Scientist: What surface does this nanobody cover on its target, a bacterial RelE/ParE family toxin from a type II toxin-antitoxin system?
The target sequence is MRILDAMYELRFDKNAENVYKKVEVNLVRRLNRCFEHLRENLYSHPNLKRLSGTLSGLYRCRVGDWRVIYEVVESEQVVNILQIVHRGSAYR
The starting nanobody is QVQLQESGGGLVQPGGSLRLSCAASGSISQILKYGWYRQPPGKQREWVATISISGTTDYADSVKGRFAISRDNAKNTVYLQMNDLKPEDTAVYYCNAVTIRGESWGQGTQVTVSS

Colleague: It covers strands bearing the target's Ile69, Glu71, Leu82 and Gln83, and a neighbouring loop with Thr54, Leu55, Ser56 and Leu58. Numbering runs sequentially along each chain, with no antibody scheme. All structures and binding outcomes here are computed predictions, not measurements.

Scientist: In the first round, what does changing the binder's glutamine 30 to tyrosine do to affinity?

Colleague: Nothing meaningful; predicted affinity holds steady. This CDR1 residue hydrogen-bonds to the target's Gln83 through its backbone, which tyrosine does equally well. The starting design remains the parent, the best so far, on which each substitution is made.

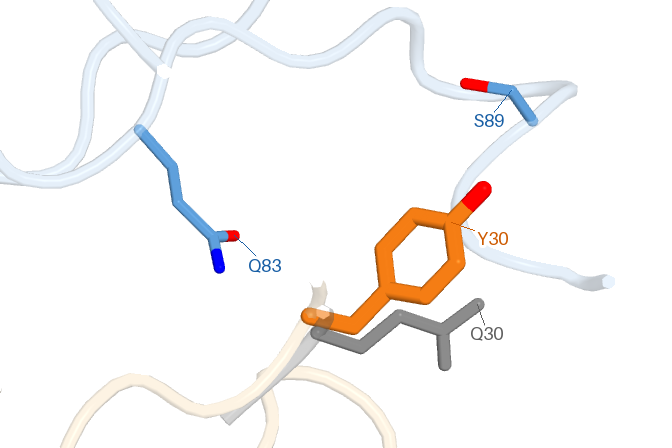
Glutamine 30 to tyrosine near Gln83 and Ser89, with the old side chain gray, the new one orange and target residues blue. Dashes in these pictures mark polar contacts in a single prediction; only those that persist from model to model count as bonds in the text.

Scientist: Tell me whether isoleucine 53 to tyrosine, in CDR2, affects binding.

Colleague: It seems to: predicted binding weakens. Isoleucine rests against the target's Asp13 and Leu82, whereas the tyrosine variant has no reliable modelled placement. The ring may be too bulky there.

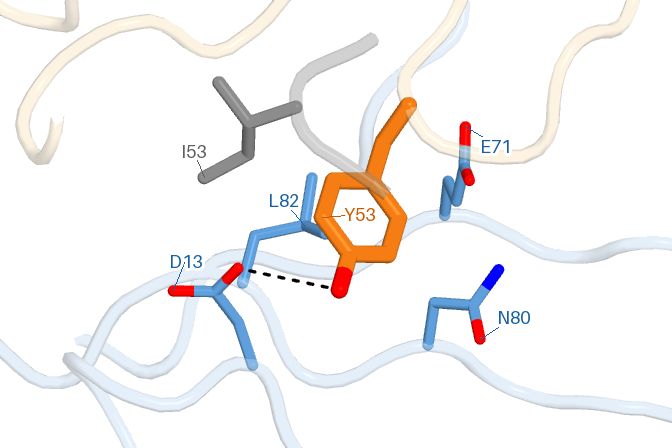
Isoleucine 53 to tyrosine, with the target's Asp13, Glu71, Asn80 and Leu82.

Scientist: Does valine 98 to alanine, in CDR3, leave less affinity than the parent has?

Colleague: No, it is predicted to have far more, and becomes the parent. Alanine touches the target's Thr54 and Leu55, as valine does. Nearby, the binder's Leu32 gains contact with Leu55 and its Glu103 hydrogen-bonds to Thr54, while its Lys33 reaches Leu58 but loses a bond to Thr54's backbone. The smaller side chain probably lets the target loop settle closer.

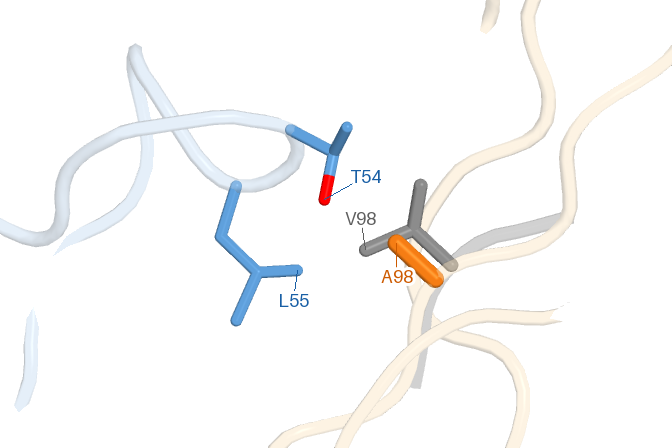
Valine 98 to alanine, beside the target's Thr54 and Leu55.

Scientist: With lysine 33 to glutamine, in CDR1, is the binder tighter or looser?

Colleague: Tighter, by prediction, so this is carried forward with Ala98. Lysine lies against the target's Leu55 and Leu58 and bonds to Ser56's backbone. Glutamine gives up Leu55, keeps the rest and adds a hydrogen bond to Thr54's backbone, which the binder's Trp105 accompanies by touching that threonine. A neutral amide, able to donate and accept hydrogen bonds, seems well matched to this loop.

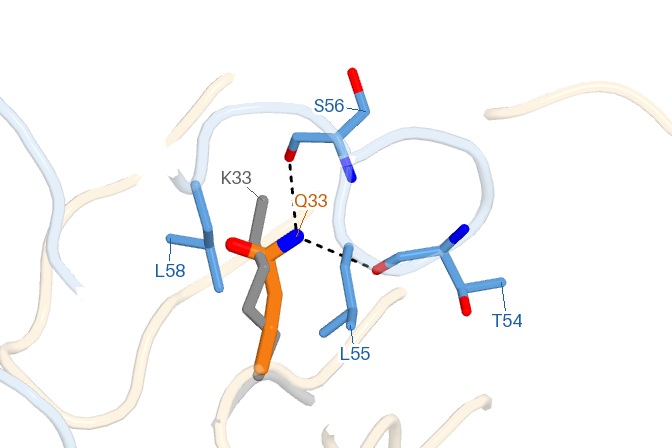
Lysine 33 to glutamine, with the target's Thr54, Leu55, Ser56 and Leu58.

Scientist: What does arginine 101 to tyrosine do in CDR3?

Colleague: Expected affinity stays about level. In the parent, arginine only grazes the target's Arg92. Tyrosine bonds to the backbone of His86 and meets Ser89 and Tyr91, yet these contacts near the target's C-terminus bring no evident gain.

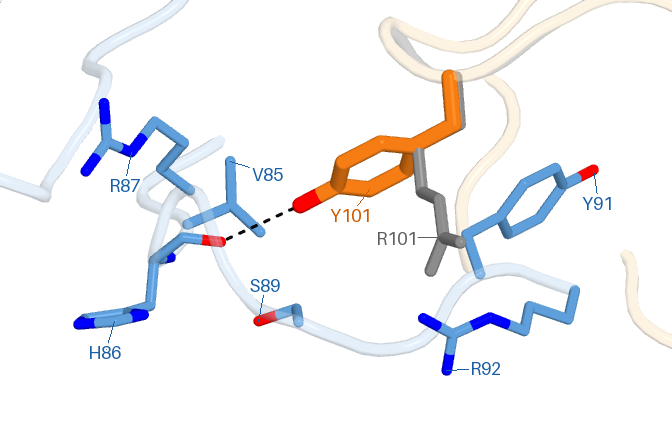
Arginine 101 to tyrosine, near the target's His86, Ser89, Tyr91 and Arg92.

Scientist: Does glutamine 30 to glycine affect binding?

Colleague: It doesn't appear to in the prediction. The backbone hydrogen bond to the target's Gln83 survives with no side chain at all, suggesting that glutamine's own contributes little.

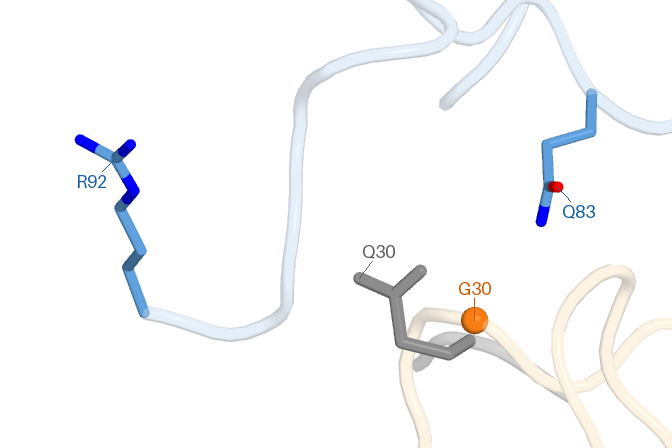
Glutamine 30 to glycine, with the target's Gln83 and Arg92.

Scientist: Does the variant with serine 52 to arginine, in CDR2, retain less affinity?

Colleague: Yes, far less is predicted. Serine hydrogen-bonds to the target's Glu71. Arginine forms a salt bridge with it, touches Leu58 and bonds to Ser56's backbone. However, the binder's Gln33 loses Ser56 and Leu58, shifting to Leu55, and its Ser54 loses a hydrogen bond to the target's Asn80. The long side chain apparently displaces its neighbours, at a cost the charge pairing cannot repay.

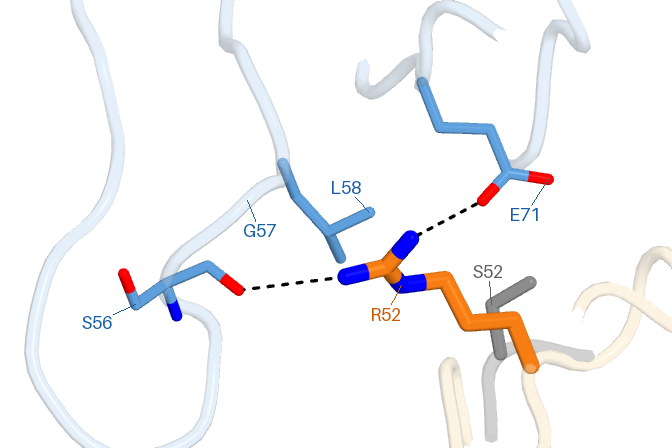
Serine 52 to arginine, among the target's Ser56, Gly57, Leu58 and Glu71.

Scientist: Is the binder tighter or looser with glutamine 30 to tryptophan?

Colleague: Neither; computed affinity roughly matches the parent's. The backbone bond to the target's Gln83 persists, and tryptophan adds contact with Val85 and Tyr91, including a bond to Tyr91's backbone. The binder's Arg101 also bonds to the backbone of the target's Ser89. The contacts don't explain why this earns nothing.

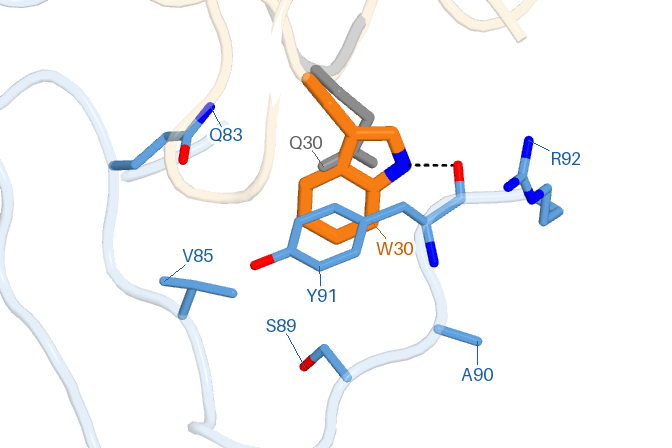
Glutamine 30 to tryptophan, with the target's Gln83, Val85, Ser89 and Tyr91.

Scientist: What does isoleucine 53 to leucine do to affinity?

Colleague: Little or nothing, the prediction says. Leucine sits against the same target residues, Asp13 and Leu82. Given the tyrosine result, this spot seems to suit a medium aliphatic side chain, however it branches.

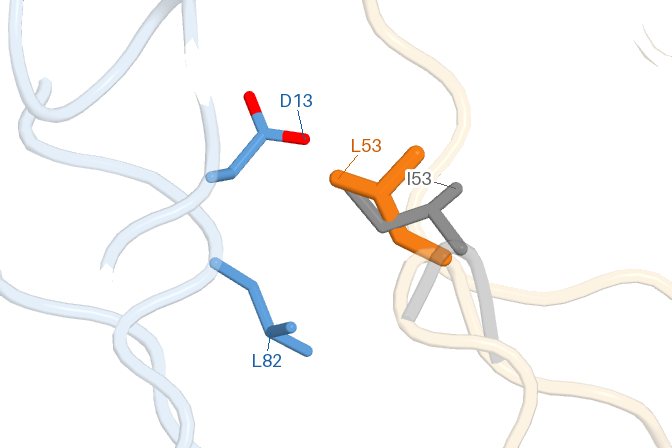
Isoleucine 53 to leucine, beside the target's Asp13 and Leu82.

Scientist: Tell me whether serine 29 to arginine, in CDR1, affects binding.

Colleague: Not noticeably, as modelled. Serine just brushes the target's Asn15 and Gln83. Arginine hydrogen-bonds to Asn15, and the binder's Arg101 picks up the backbone of the target's Arg87. Such peripheral bonds may gain little over bonds to water.

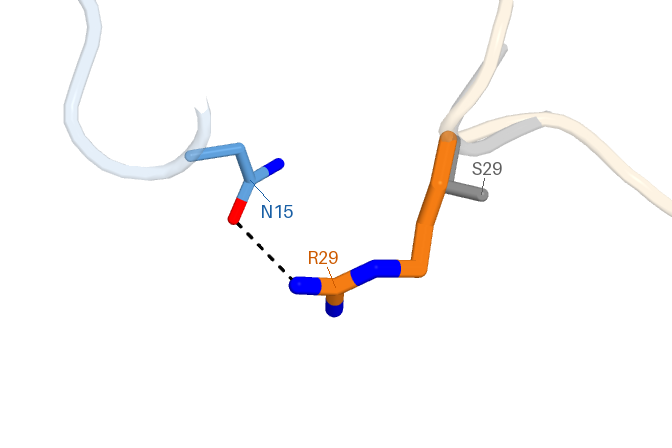
Serine 29 to arginine, next to the target's Asn15.

Scientist: Does serine 52 to tyrosine leave less affinity than the parent has?

Colleague: Yes, predicted affinity falls sharply. The ring leans on the target's Leu58 and Glu71 without replacing serine's hydrogen bond to Glu71. The binder's Gln33 and Ser54 lose the same contacts as with arginine. Since a charged and an aromatic side chain cause the same disruption, size is the likely cause.

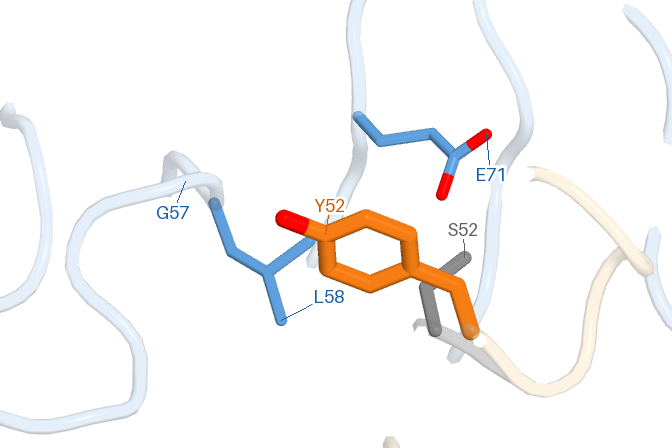
Serine 52 to tyrosine, with the target's Gly57, Leu58 and Glu71.

Scientist: Is the binder tighter or looser with serine 54 to glycine, in CDR2?

Colleague: Neither, in the prediction. Serine hydrogen-bonds to the target's Glu71 and Asn80, while glycine only skims them and Leu82. Those bonds look dispensable, perhaps because the binder's Ser52 and Thr56 also engage Glu71. Their loss alone therefore probably doesn't explain the results at position 52.

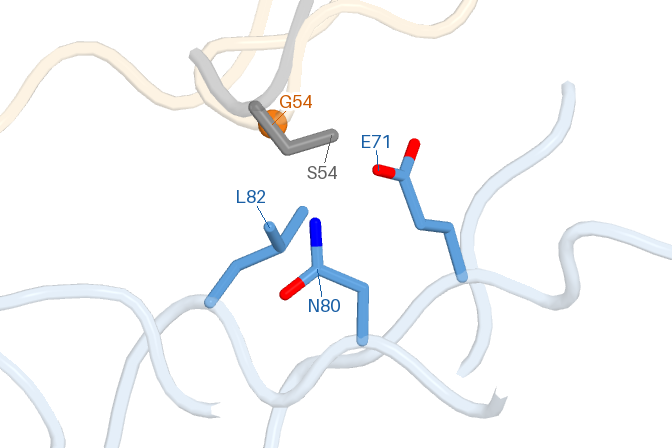
Serine 54 to glycine, near the target's Glu71, Asn80 and Leu82.

Scientist: What does alanine 98 to isoleucine do?

Colleague: It greatly lowers predicted affinity. Alanine fits against the target's Thr54 and Leu55, but with isoleucine no dependable arrangement of the complex emerges. Both branched residues, valine and isoleucine, fare much worse than alanine, which suggests there is little room beside this loop.

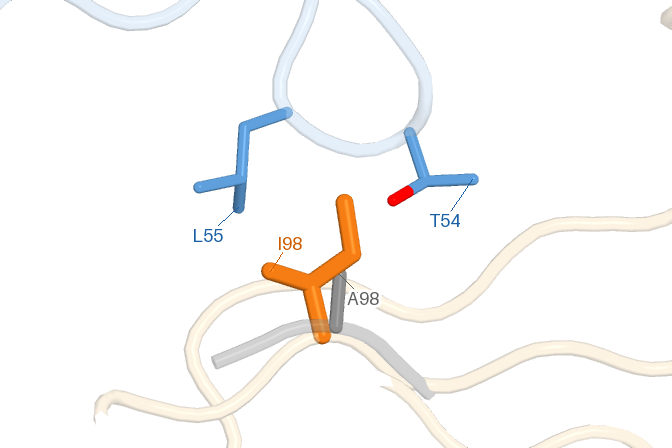
Alanine 98 to isoleucine, overlaid on the parent's pose, with the target's Thr54 and Leu55.

Scientist: Does leucine 32 to tyrosine, in CDR1, affect binding?

Colleague: It seems to: modelled binding weakens greatly. Leucine nestles among the target's Leu55, Ile69, Leu82 and Gln83, a largely hydrophobic patch. The tyrosine variant's placement is uncertain, but a rigid ring with a polar tip plausibly fits that patch poorly.

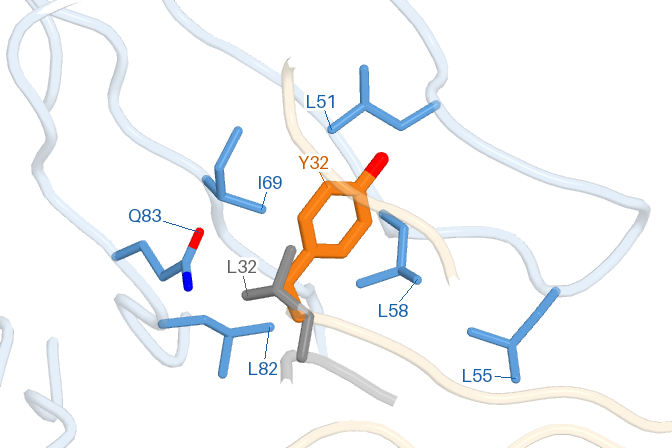
Leucine 32 to tyrosine, among the target's Leu55, Ile69, Leu82 and Gln83.

Scientist: Does the variant with arginine 101 to tryptophan retain less affinity?

Colleague: No, it is expected to retain about the same. Arginine's faint contact with the target's Arg92 gives way to a ring lying against Arg87 and Ala90. As with tyrosine, new partners at this edge seem to matter little.

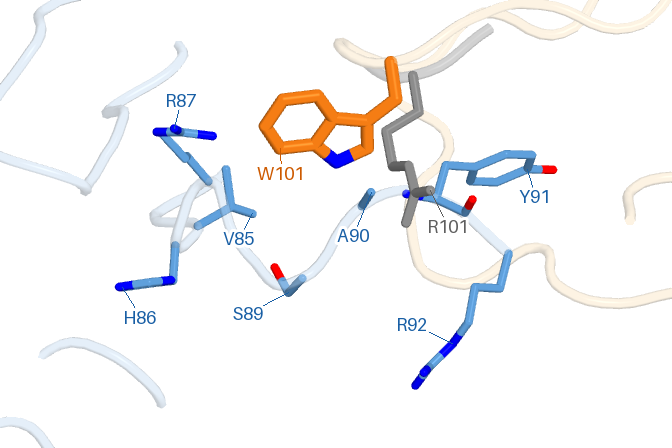
Arginine 101 to tryptophan, with the target's Arg87, Ala90 and Arg92.

Scientist: With glutamine 33 to serine, is the binder tighter or looser?

Colleague: Far looser, by prediction. Serine keeps the bond to the backbone of the target's Thr54 but loses Ser56 and Leu58. The binder's Trp105 also leaves Thr54, though its Ile100 gains the target's Leu51. Serine is probably too short to span the loop as glutamine does.

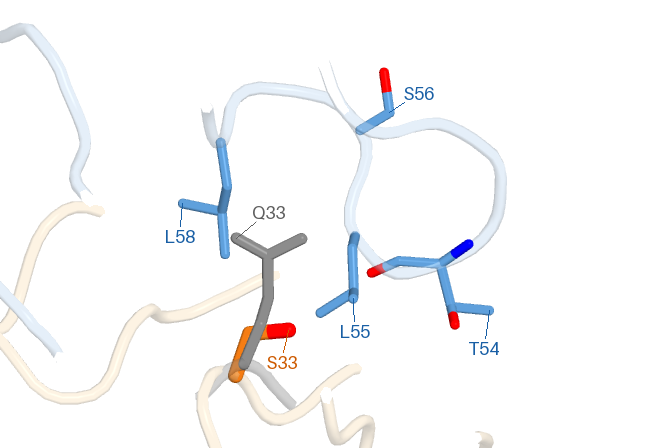
Glutamine 33 to serine, with the target's Thr54, Leu55, Ser56 and Leu58.

Scientist: What does leucine 32 to tryptophan do to affinity?

Colleague: Predicted affinity drops steeply. Leucine fits against the target's Leu55, Ile69, Leu82 and Gln83, whereas the tryptophan variant cannot be placed with confidence. Together with tyrosine, that points to a site too confined for large rings.

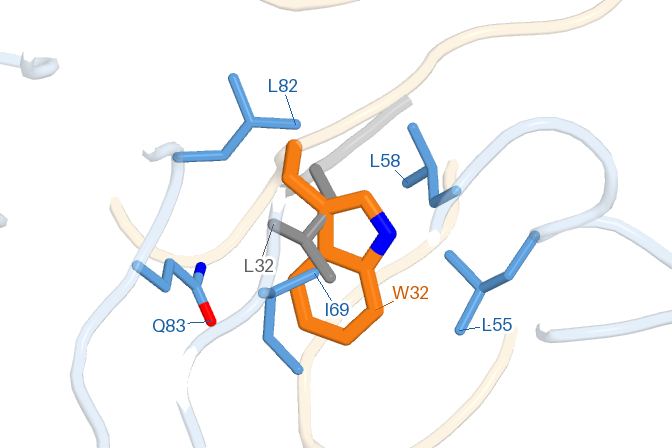
Leucine 32 to tryptophan, overlaid on the parent's pose, with the target's Leu55, Ile69, Leu82 and Gln83.

Scientist: Which design is best overall?

Colleague: The one carrying valine 98 to alanine and lysine 33 to glutamine. It is predicted to bind far better than the start, with a confidently modelled interface.
Its sequence is QVQLQESGGGLVQPGGSLRLSCAASGSISQILQYGWYRQPPGKQREWVATISISGTTDYADSVKGRFAISRDNAKNTVYLQMNDLKPEDTAVYYCNAATIRGESWGQGTQVTVSS

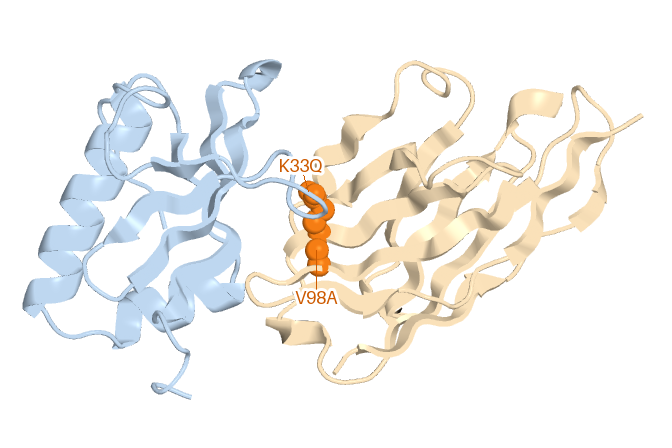
The final complex, with the target pale blue, the binder pale orange and the side chains that differ from the start as orange spheres.

Scientist: So what does this target want from a binder?

Colleague: The predictions favor a close fit to its Thr54 to Leu58 loop and the adjoining strands. On the binder, that means a small alanine at 98, a glutamine at 33 long enough to bond along the loop's backbone, and leucine at 32 in the hydrophobic patch. They also favor a small serine at 52 facing the target's Glu71, and isoleucine or leucine at 53 against its Leu82.

Binder positions 29, 30, 54 and 101 tolerate the substitutions tried, with no predicted gain even where contacts are added. The things to avoid are large rings at 32 and 53, bulk at 52 and 98, and a side chain as short as serine at 33.